Engineer: The target is an HMA domain-containing protein from a marine sediment metagenome, possibly just one domain of it.

Target sequence: MAAIYGADNWCDDCAEAIRDDLRAHGKAPIDPGDEHSYDSDEFPKRAGDDEESDSPQHCAAGSKCLNARRLSDGTKIGLLFGELTSEGIEYVKAAIAEGGLVAEFWKAEYEEKGYSF

The starting design, a 75-residue minibinder: PEESLEDLFLLREFLRIAKQVLKVVKTPRELERVKNKYKSAFKRYGEKSKEYKKVEKAIKKEMDEVLERLEKENQ

This is the structural model for those sequences.
């Protein structure tokens, strides 16, 4: 599951860290469940749970993502794991064919979840 | 060629993120804030290539559709 904050996409753990920080600074909305009462650049809003994607997505925290994996060059990336559509699978296949560390990362993470490329 | 395949992959992620962001927008004011956050990206990317302009156009179309829906709901 993921959250929307600051016109970007965050994993659940990073989003909760943002919520904790905002609460600690008195910036949380009075009722977080009333999503009409605030904007997603003020406090994270929960993203949809069951949406398949036509591309892999990454946590906006980047190298600071609490779920980041280390690539072979030392770069850290957090994958927002979700299901891929058939178009998403073809997108990853194309990236693997071109090569590169990000494509190797996607391959490893999605194959662990049962995908085949 | 102006863009690599890697640049085109990044554009696809941006389009996907924008669609997800727009799904949580509840008011026209929130939509305007999202438009403002994306404004410099649209300017920069739209000047580079047809592929960037296609993504910009798709996102702006989604934004217009969202605005129409929100204005009806908030009457």
């Amino acid at each position: 599951m993921a959250a929307i904050y600051g016109a970007d996409n965050w994993c659940d753990d990073c989003a909760e860290a943002i919520r904790d920080d905002l609460r600690a600074h008195g910036k949380a909305p009075i009722d977080p469940g009333d999503e009409h009462s605030y904007d997603s650049d003020e406090f994270p809003k929960r993203a949809g749970d069951d949406e398949e994607s036509d591309s892999p997505q990454h946590c906006a925290a980047g190298s600071k993502c609490l779920n980041a994996r280390r690539l072979s060059d030392g770069t850290k990336i957090g994958l927002l794991f979700g299901e891929l559509t058939s178009e998403g699978i073809e997108y990853v296949k194309a990236a693997i064919a071109e090569g590169g560390l990000v494509a190797e990362f996607w391959k490893a993470e999605y194959e662990e979840k049962g995908y085949s490329f | 060629p102006e863009e690599s395949l890697e640049d085109l992959f990044l554009l696809r992620e941006f389009l996907r993120i924008a669609k997800q962001v727009l799904k949580v927008v509840k008011t026209p004011r929130e939509l305007e804030r999202v438009k403002n956050k994306y404004k410099s990206a649209f300017k920069r990317y739209g000047e580079k290539s047809k592929e960037y302009k296609k993504v910009e156009k798709a996102i702006k179309k989604e934004m217009d559709e969202v605005l129409e829906r929100l204005e009806k709901e908030n009457q």

Where does it sit?

Analyst: Its first two helices and their connecting loop lie across a largely acidic, loop-rich surface, including target residues Ile4 to Asn9, Glu35 to Lys45 and Glu51 to His58, with helical Tyr91 nearby. All structures and binding changes here are computed predictions, not observations.

Engineer: Each mutant builds on the best design so far, the reference. What does Q20S+K37W do?

Analyst: Predicted binding is much weaker, with no reliable pose. In the reference, binder Gln20 hydrogen-bonds to target Asn9, and binder Lys37 rests against target Gly6, Ala7 and Asp41. Serine may be too short or tryptophan too bulky; the effects can't be separated.

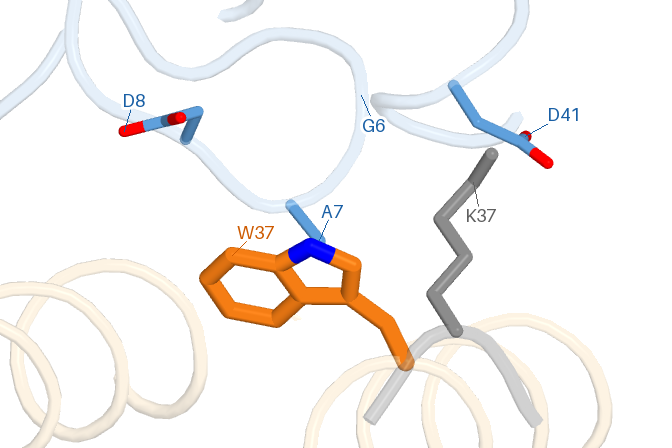
K37W overlaid on the reference pose near target Gly6, Ala7, Asp8 and Asp41, with the old side chain gray, the new one orange and target residues blue. Throughout, dashed lines are the polar contacts of just the one model drawn; the text goes by what most predictions agree on, which may be fewer bonds.

Engineer: What about V21S?

Analyst: It makes predicted binding much weaker. Val21, on the binder's first helix, packs against target Ile4 and Ala7. Small, polar serine probably can't supply that hydrophobic contact, and the model finds no convincing placement.

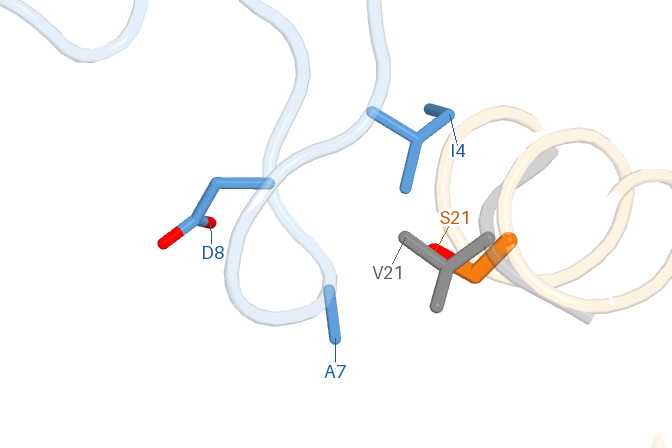
V21S beside target Ile4, Ala7 and Asp8.

Engineer: And F9D?

Analyst: Predicted binding is weaker. Binder Phe9 lies against target Tyr91 and Ala95, with a backbone hydrogen bond to the tyrosine. Aspartate keeps no lasting contact, presumably because a short, charged group suits that nonpolar surface poorly.

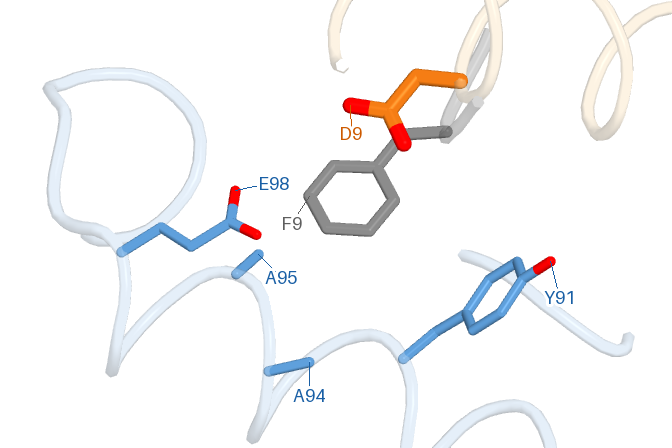
F9D with target Tyr91, Ala94, Ala95 and Glu98.

Engineer: How does E6R fare?

Analyst: Predicted binding is stronger, so this becomes the reference. Neither side chain at this first-helix position steadily touches the target. Elsewhere, binder Arg12 gains a salt bridge to target Asp54, and binder Arg16 a hydrogen bond to target Glu51's backbone. Trading negative charge for positive may suit this acidic target even at a distance.

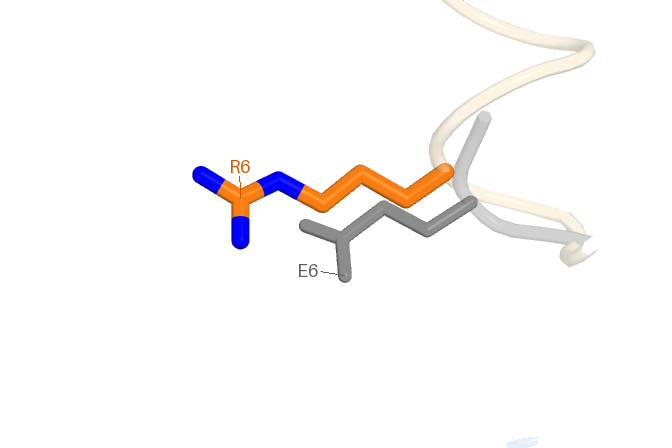
E6R, with no target residue close enough to draw.

Engineer: What happens with K26Y?

Analyst: Much weaker predicted binding. Lys26, in the binder's loop, packs against target Glu35 and His36. Tyrosine does too, but the pose shifts and binder Glu13 loses its hydrogen bond to target His58. Lysine's charge or flexibility may matter beside Glu35.

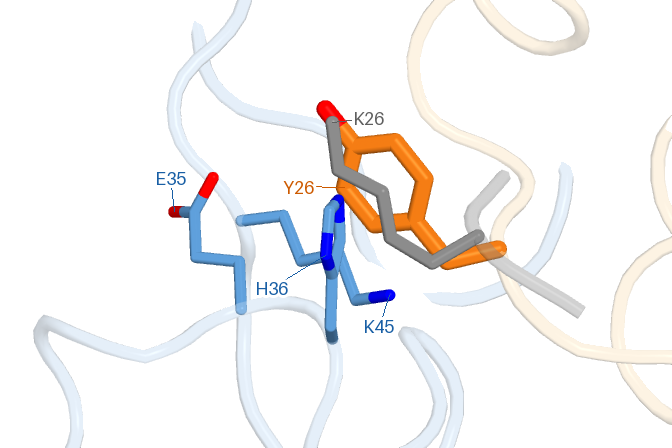
K26Y near target Glu35, His36 and Lys45.

Engineer: And R16P+Q20K together?

Analyst: The pair gives stronger predicted binding and is carried forward. Binder Arg16 forms a salt bridge with target Glu51 and lies against Ser53 and Gln57, whereas proline only grazes that loop. Binder Lys20 hydrogen-bonds to target Gln57, replacing glutamine's bond to Asn9. Proline usually strains a helix, the contacts don't clearly explain the gain, and neither change can be credited alone.

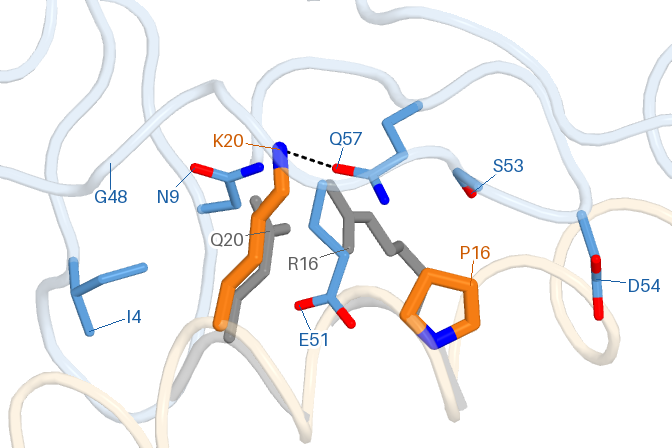
R16P+Q20K among target Asn9, Glu51, Ser53, Asp54 and Gln57.

Engineer: What does L5F do?

Analyst: Predicted binding becomes much weaker. Neither leucine nor phenylalanine has a steady target contact at this end of the first helix. Yet the pose moves, and binder Ile17 and Val21 leave target Asp8. Local contacts don't explain why.

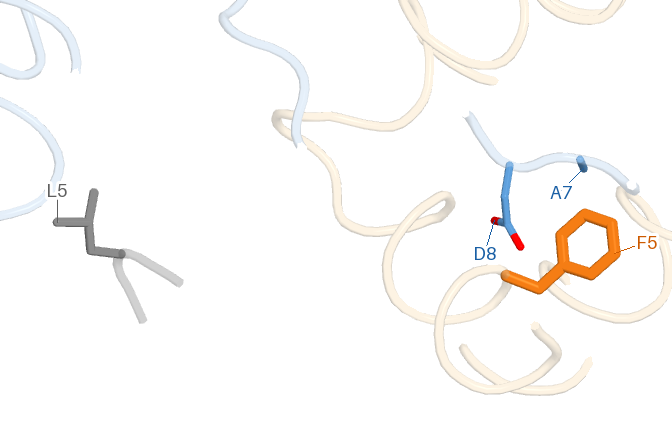
L5F with target Ala7 and Asp8, the old binder overlaid on the new pose.

Engineer: How about I17N+K26Y?

Analyst: Predicted binding is much weaker, and no dependable pose emerges. In the reference, binder Ile17 packs against target Asp8, and binder Lys26 against target Glu35 and His36. Asparagine may pack poorly, but K26Y could account for the loss alone.

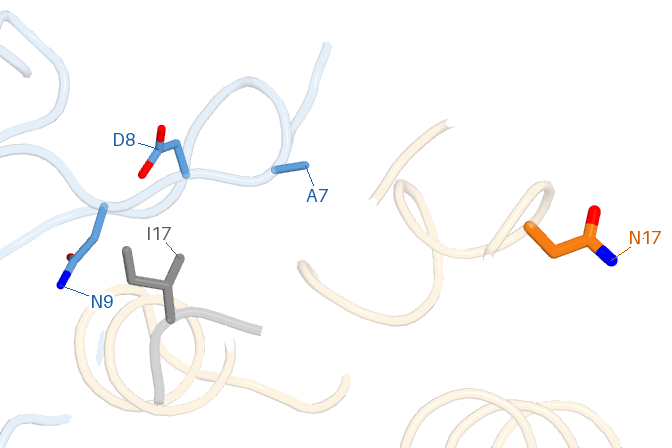
I17N overlaid on the reference pose beside target Ala7, Asp8 and Asn9.

Engineer: And L31Y?

Analyst: For this mutant, predicted binding is much weaker. Neither side chain at this second-helix position holds a target contact, but binder Tyr38 loses its hydrogen bond to target Ala7's backbone, and binder Val21 leaves target Asp8. The larger ring might disturb how the binder's helices fit together.

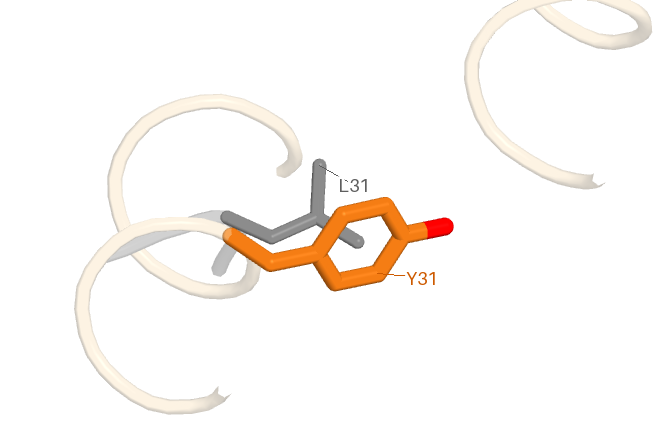
L31Y, with no target residue within drawing range.

Engineer: What comes of K26Y+T27S?

Analyst: Much weaker predicted binding, without a trustworthy pose. Binder Thr27 only brushes target His36 and Asp39 in the reference, while its loop neighbor Lys26 rests on target Glu35 and His36. Losing the lysine seems the likelier cause.

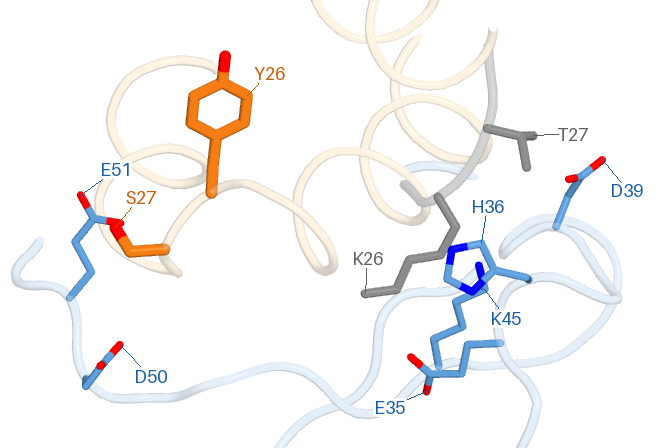
K26Y+T27S overlaid on the reference pose near target Glu35, His36 and Asp39.

Engineer: And K26Y alone, on this reference?

Analyst: Predicted binding is again much weaker. Binder Lys26's contacts with target Glu35 and His36 give way to an uncertain pose. Since this change suffices, the paired mutants say little about I17N or T27S.

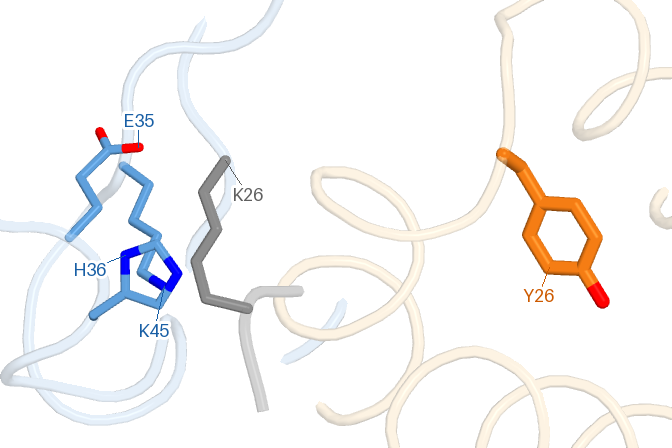
K26Y overlaid on the reference pose beside target Glu35, His36 and Lys45.

Engineer: What about E30Y?

Analyst: It leaves predicted binding much weaker, with no settled pose. Glu30, on the binder's second helix, hydrogen-bonds to target Ser40's side chain and backbone and forms a salt bridge with target Lys45. That network apparently outweighs the like charge of nearby target Asp39, and neutral, bulky tyrosine is unlikely to reproduce it.

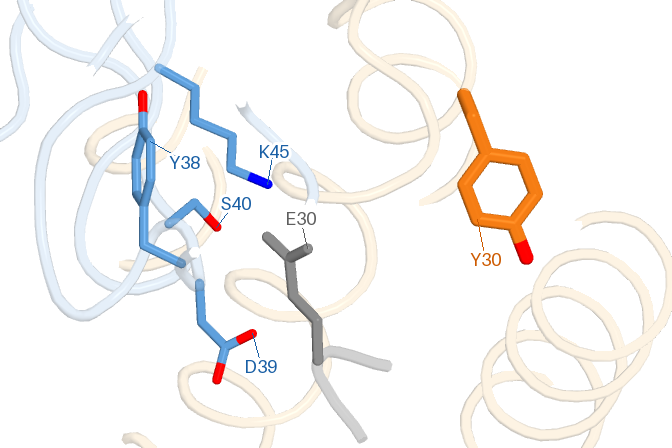
E30Y overlaid on the reference pose among target Tyr38, Asp39, Ser40 and Lys45.

Engineer: How does K26E fare?

Analyst: Predicted binding is much weaker. Where binder Lys26 packs against target Glu35 and His36, glutamate hydrogen-bonds to His36, and the pose shifts. Together with the tyrosine result, this suggests a preference for positive charge beside Glu35.

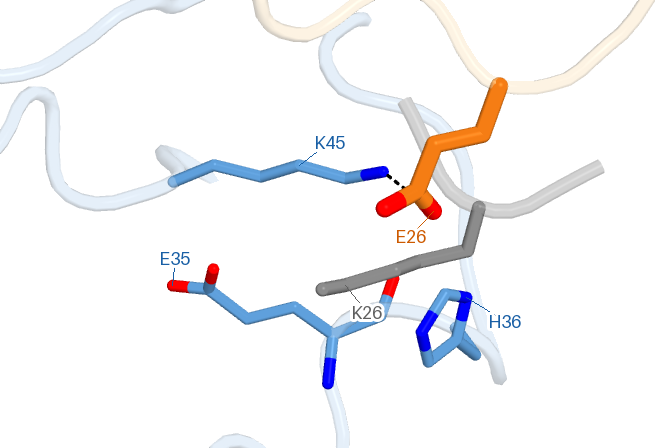
K26E near target Glu35, His36 and Lys45.

Engineer: What does E13D do?

Analyst: The result is much weaker predicted binding. Glu13, on the binder's first helix, packs against target Gln57 and hydrogen-bonds to His58. Aspartate bonds to target Tyr91 instead, and the binder moves. The charge is unchanged, so reach probably matters.

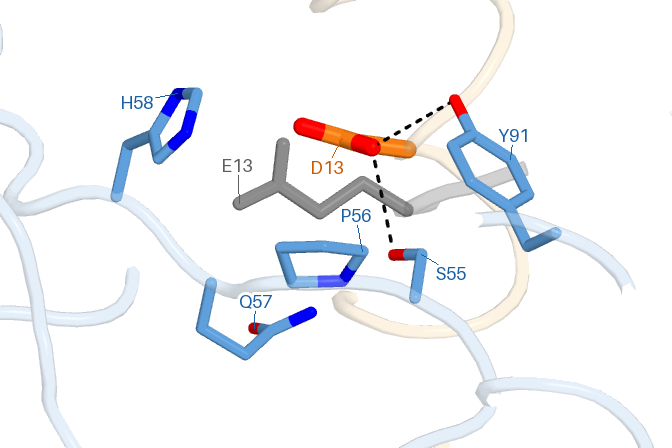
E13D with target Gln57, His58 and Tyr91.

Engineer: And E13L?

Analyst: Predicted binding is weaker, though less so than with aspartate. Leucine can't make binder Glu13's hydrogen bond to target His58 and finds no steady partner. As with aspartate, binder Arg12 loses its bond to target Asp54's backbone. The position seems to need both length and a polar tip.

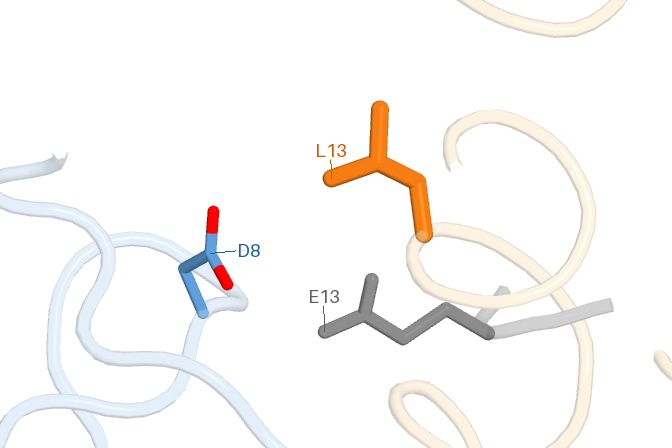
E13L with target Asp8, the old binder overlaid on the new pose.

Engineer: What happens with R33K?

Analyst: Predicted binding is about the same, so the reference stays. Arg33, on the binder's second helix, forms salt bridges with target Asp39 and Asp41. Lysine keeps these and also reaches Glu42, while binder Ile17 loses contact with target Asp8. Either positive side chain appears to serve.

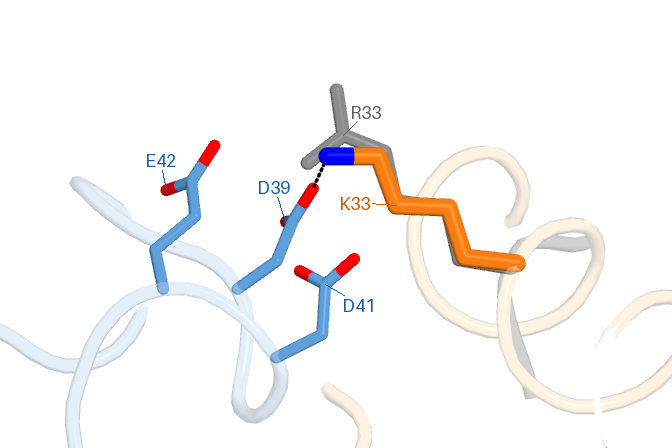
R33K facing target Asp39, Asp41 and Glu42.

Engineer: How about V21W?

Analyst: Predicted binding is much weaker, with no credible pose. Binder Val21 fits against target Ile4, Ala7 and Asp8, where tryptophan is probably too large. Considering serine too, the spot seems to want a compact hydrophobic side chain.

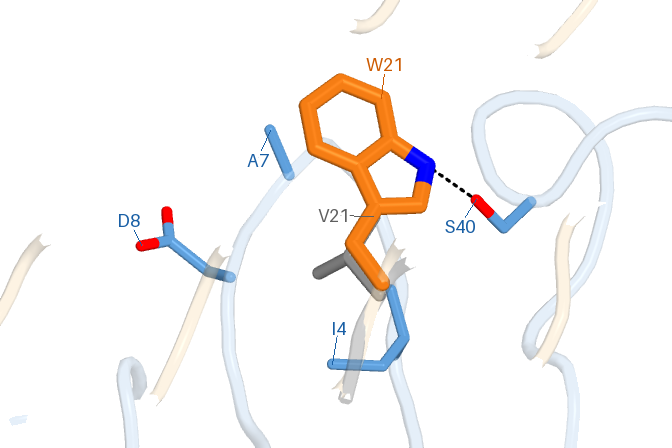
V21W near target Ile4, Ala7, Asp8 and Ser40.

Engineer: Which design is best overall?

Analyst: The one carrying E6R+R16P+Q20K, with stronger predicted binding than the start and a confidently modelled interface.

Its sequence: PEESLRDLFLLREFLPIAKKVLKVVKTPRELERVKNKYKSAFKRYGEKSKEYKKVEKAIKKEMDEVLERLEKENQ

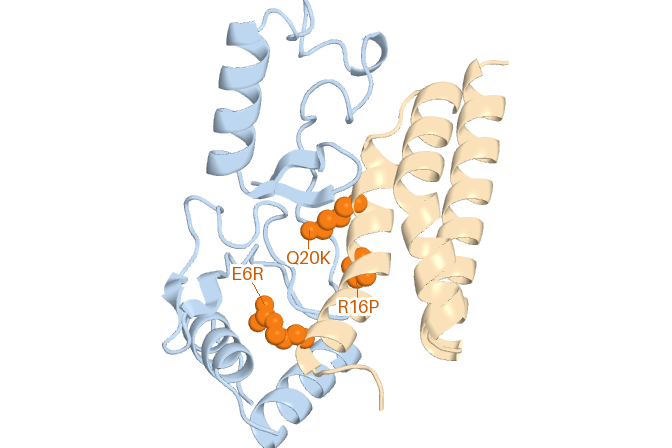
The whole final complex, target pale blue and binder pale orange, with side chains that differ from the start as orange spheres.

Engineer: So what does this target want from a binder?

Analyst: The predictions favor compact hydrophobic Val21 against target Ile4 and Ala7, and a nonpolar ring at binder position 9, which ends up against target Trp106. They favor glutamate at binder position 13, reaching target His58, and at 30, engaging target Ser40 and Lys45. Positive side chains suit the acidic patches: binder Lys26 beside target Glu35, and arginine or lysine at 33 facing target Asp39 and Asp41. Arginine at binder position 6 helps without steady contact, while Pro16 and Lys20 are supported only as a pair.

The predictions argue against serine or tryptophan at binder position 21, tyrosine or glutamate at 26, aspartate at 9, and shortening or replacing the polar tips at 13 and 30. They also disfavor aromatic replacements for binder Leu5 and Leu31, even though neither steadily touches the target.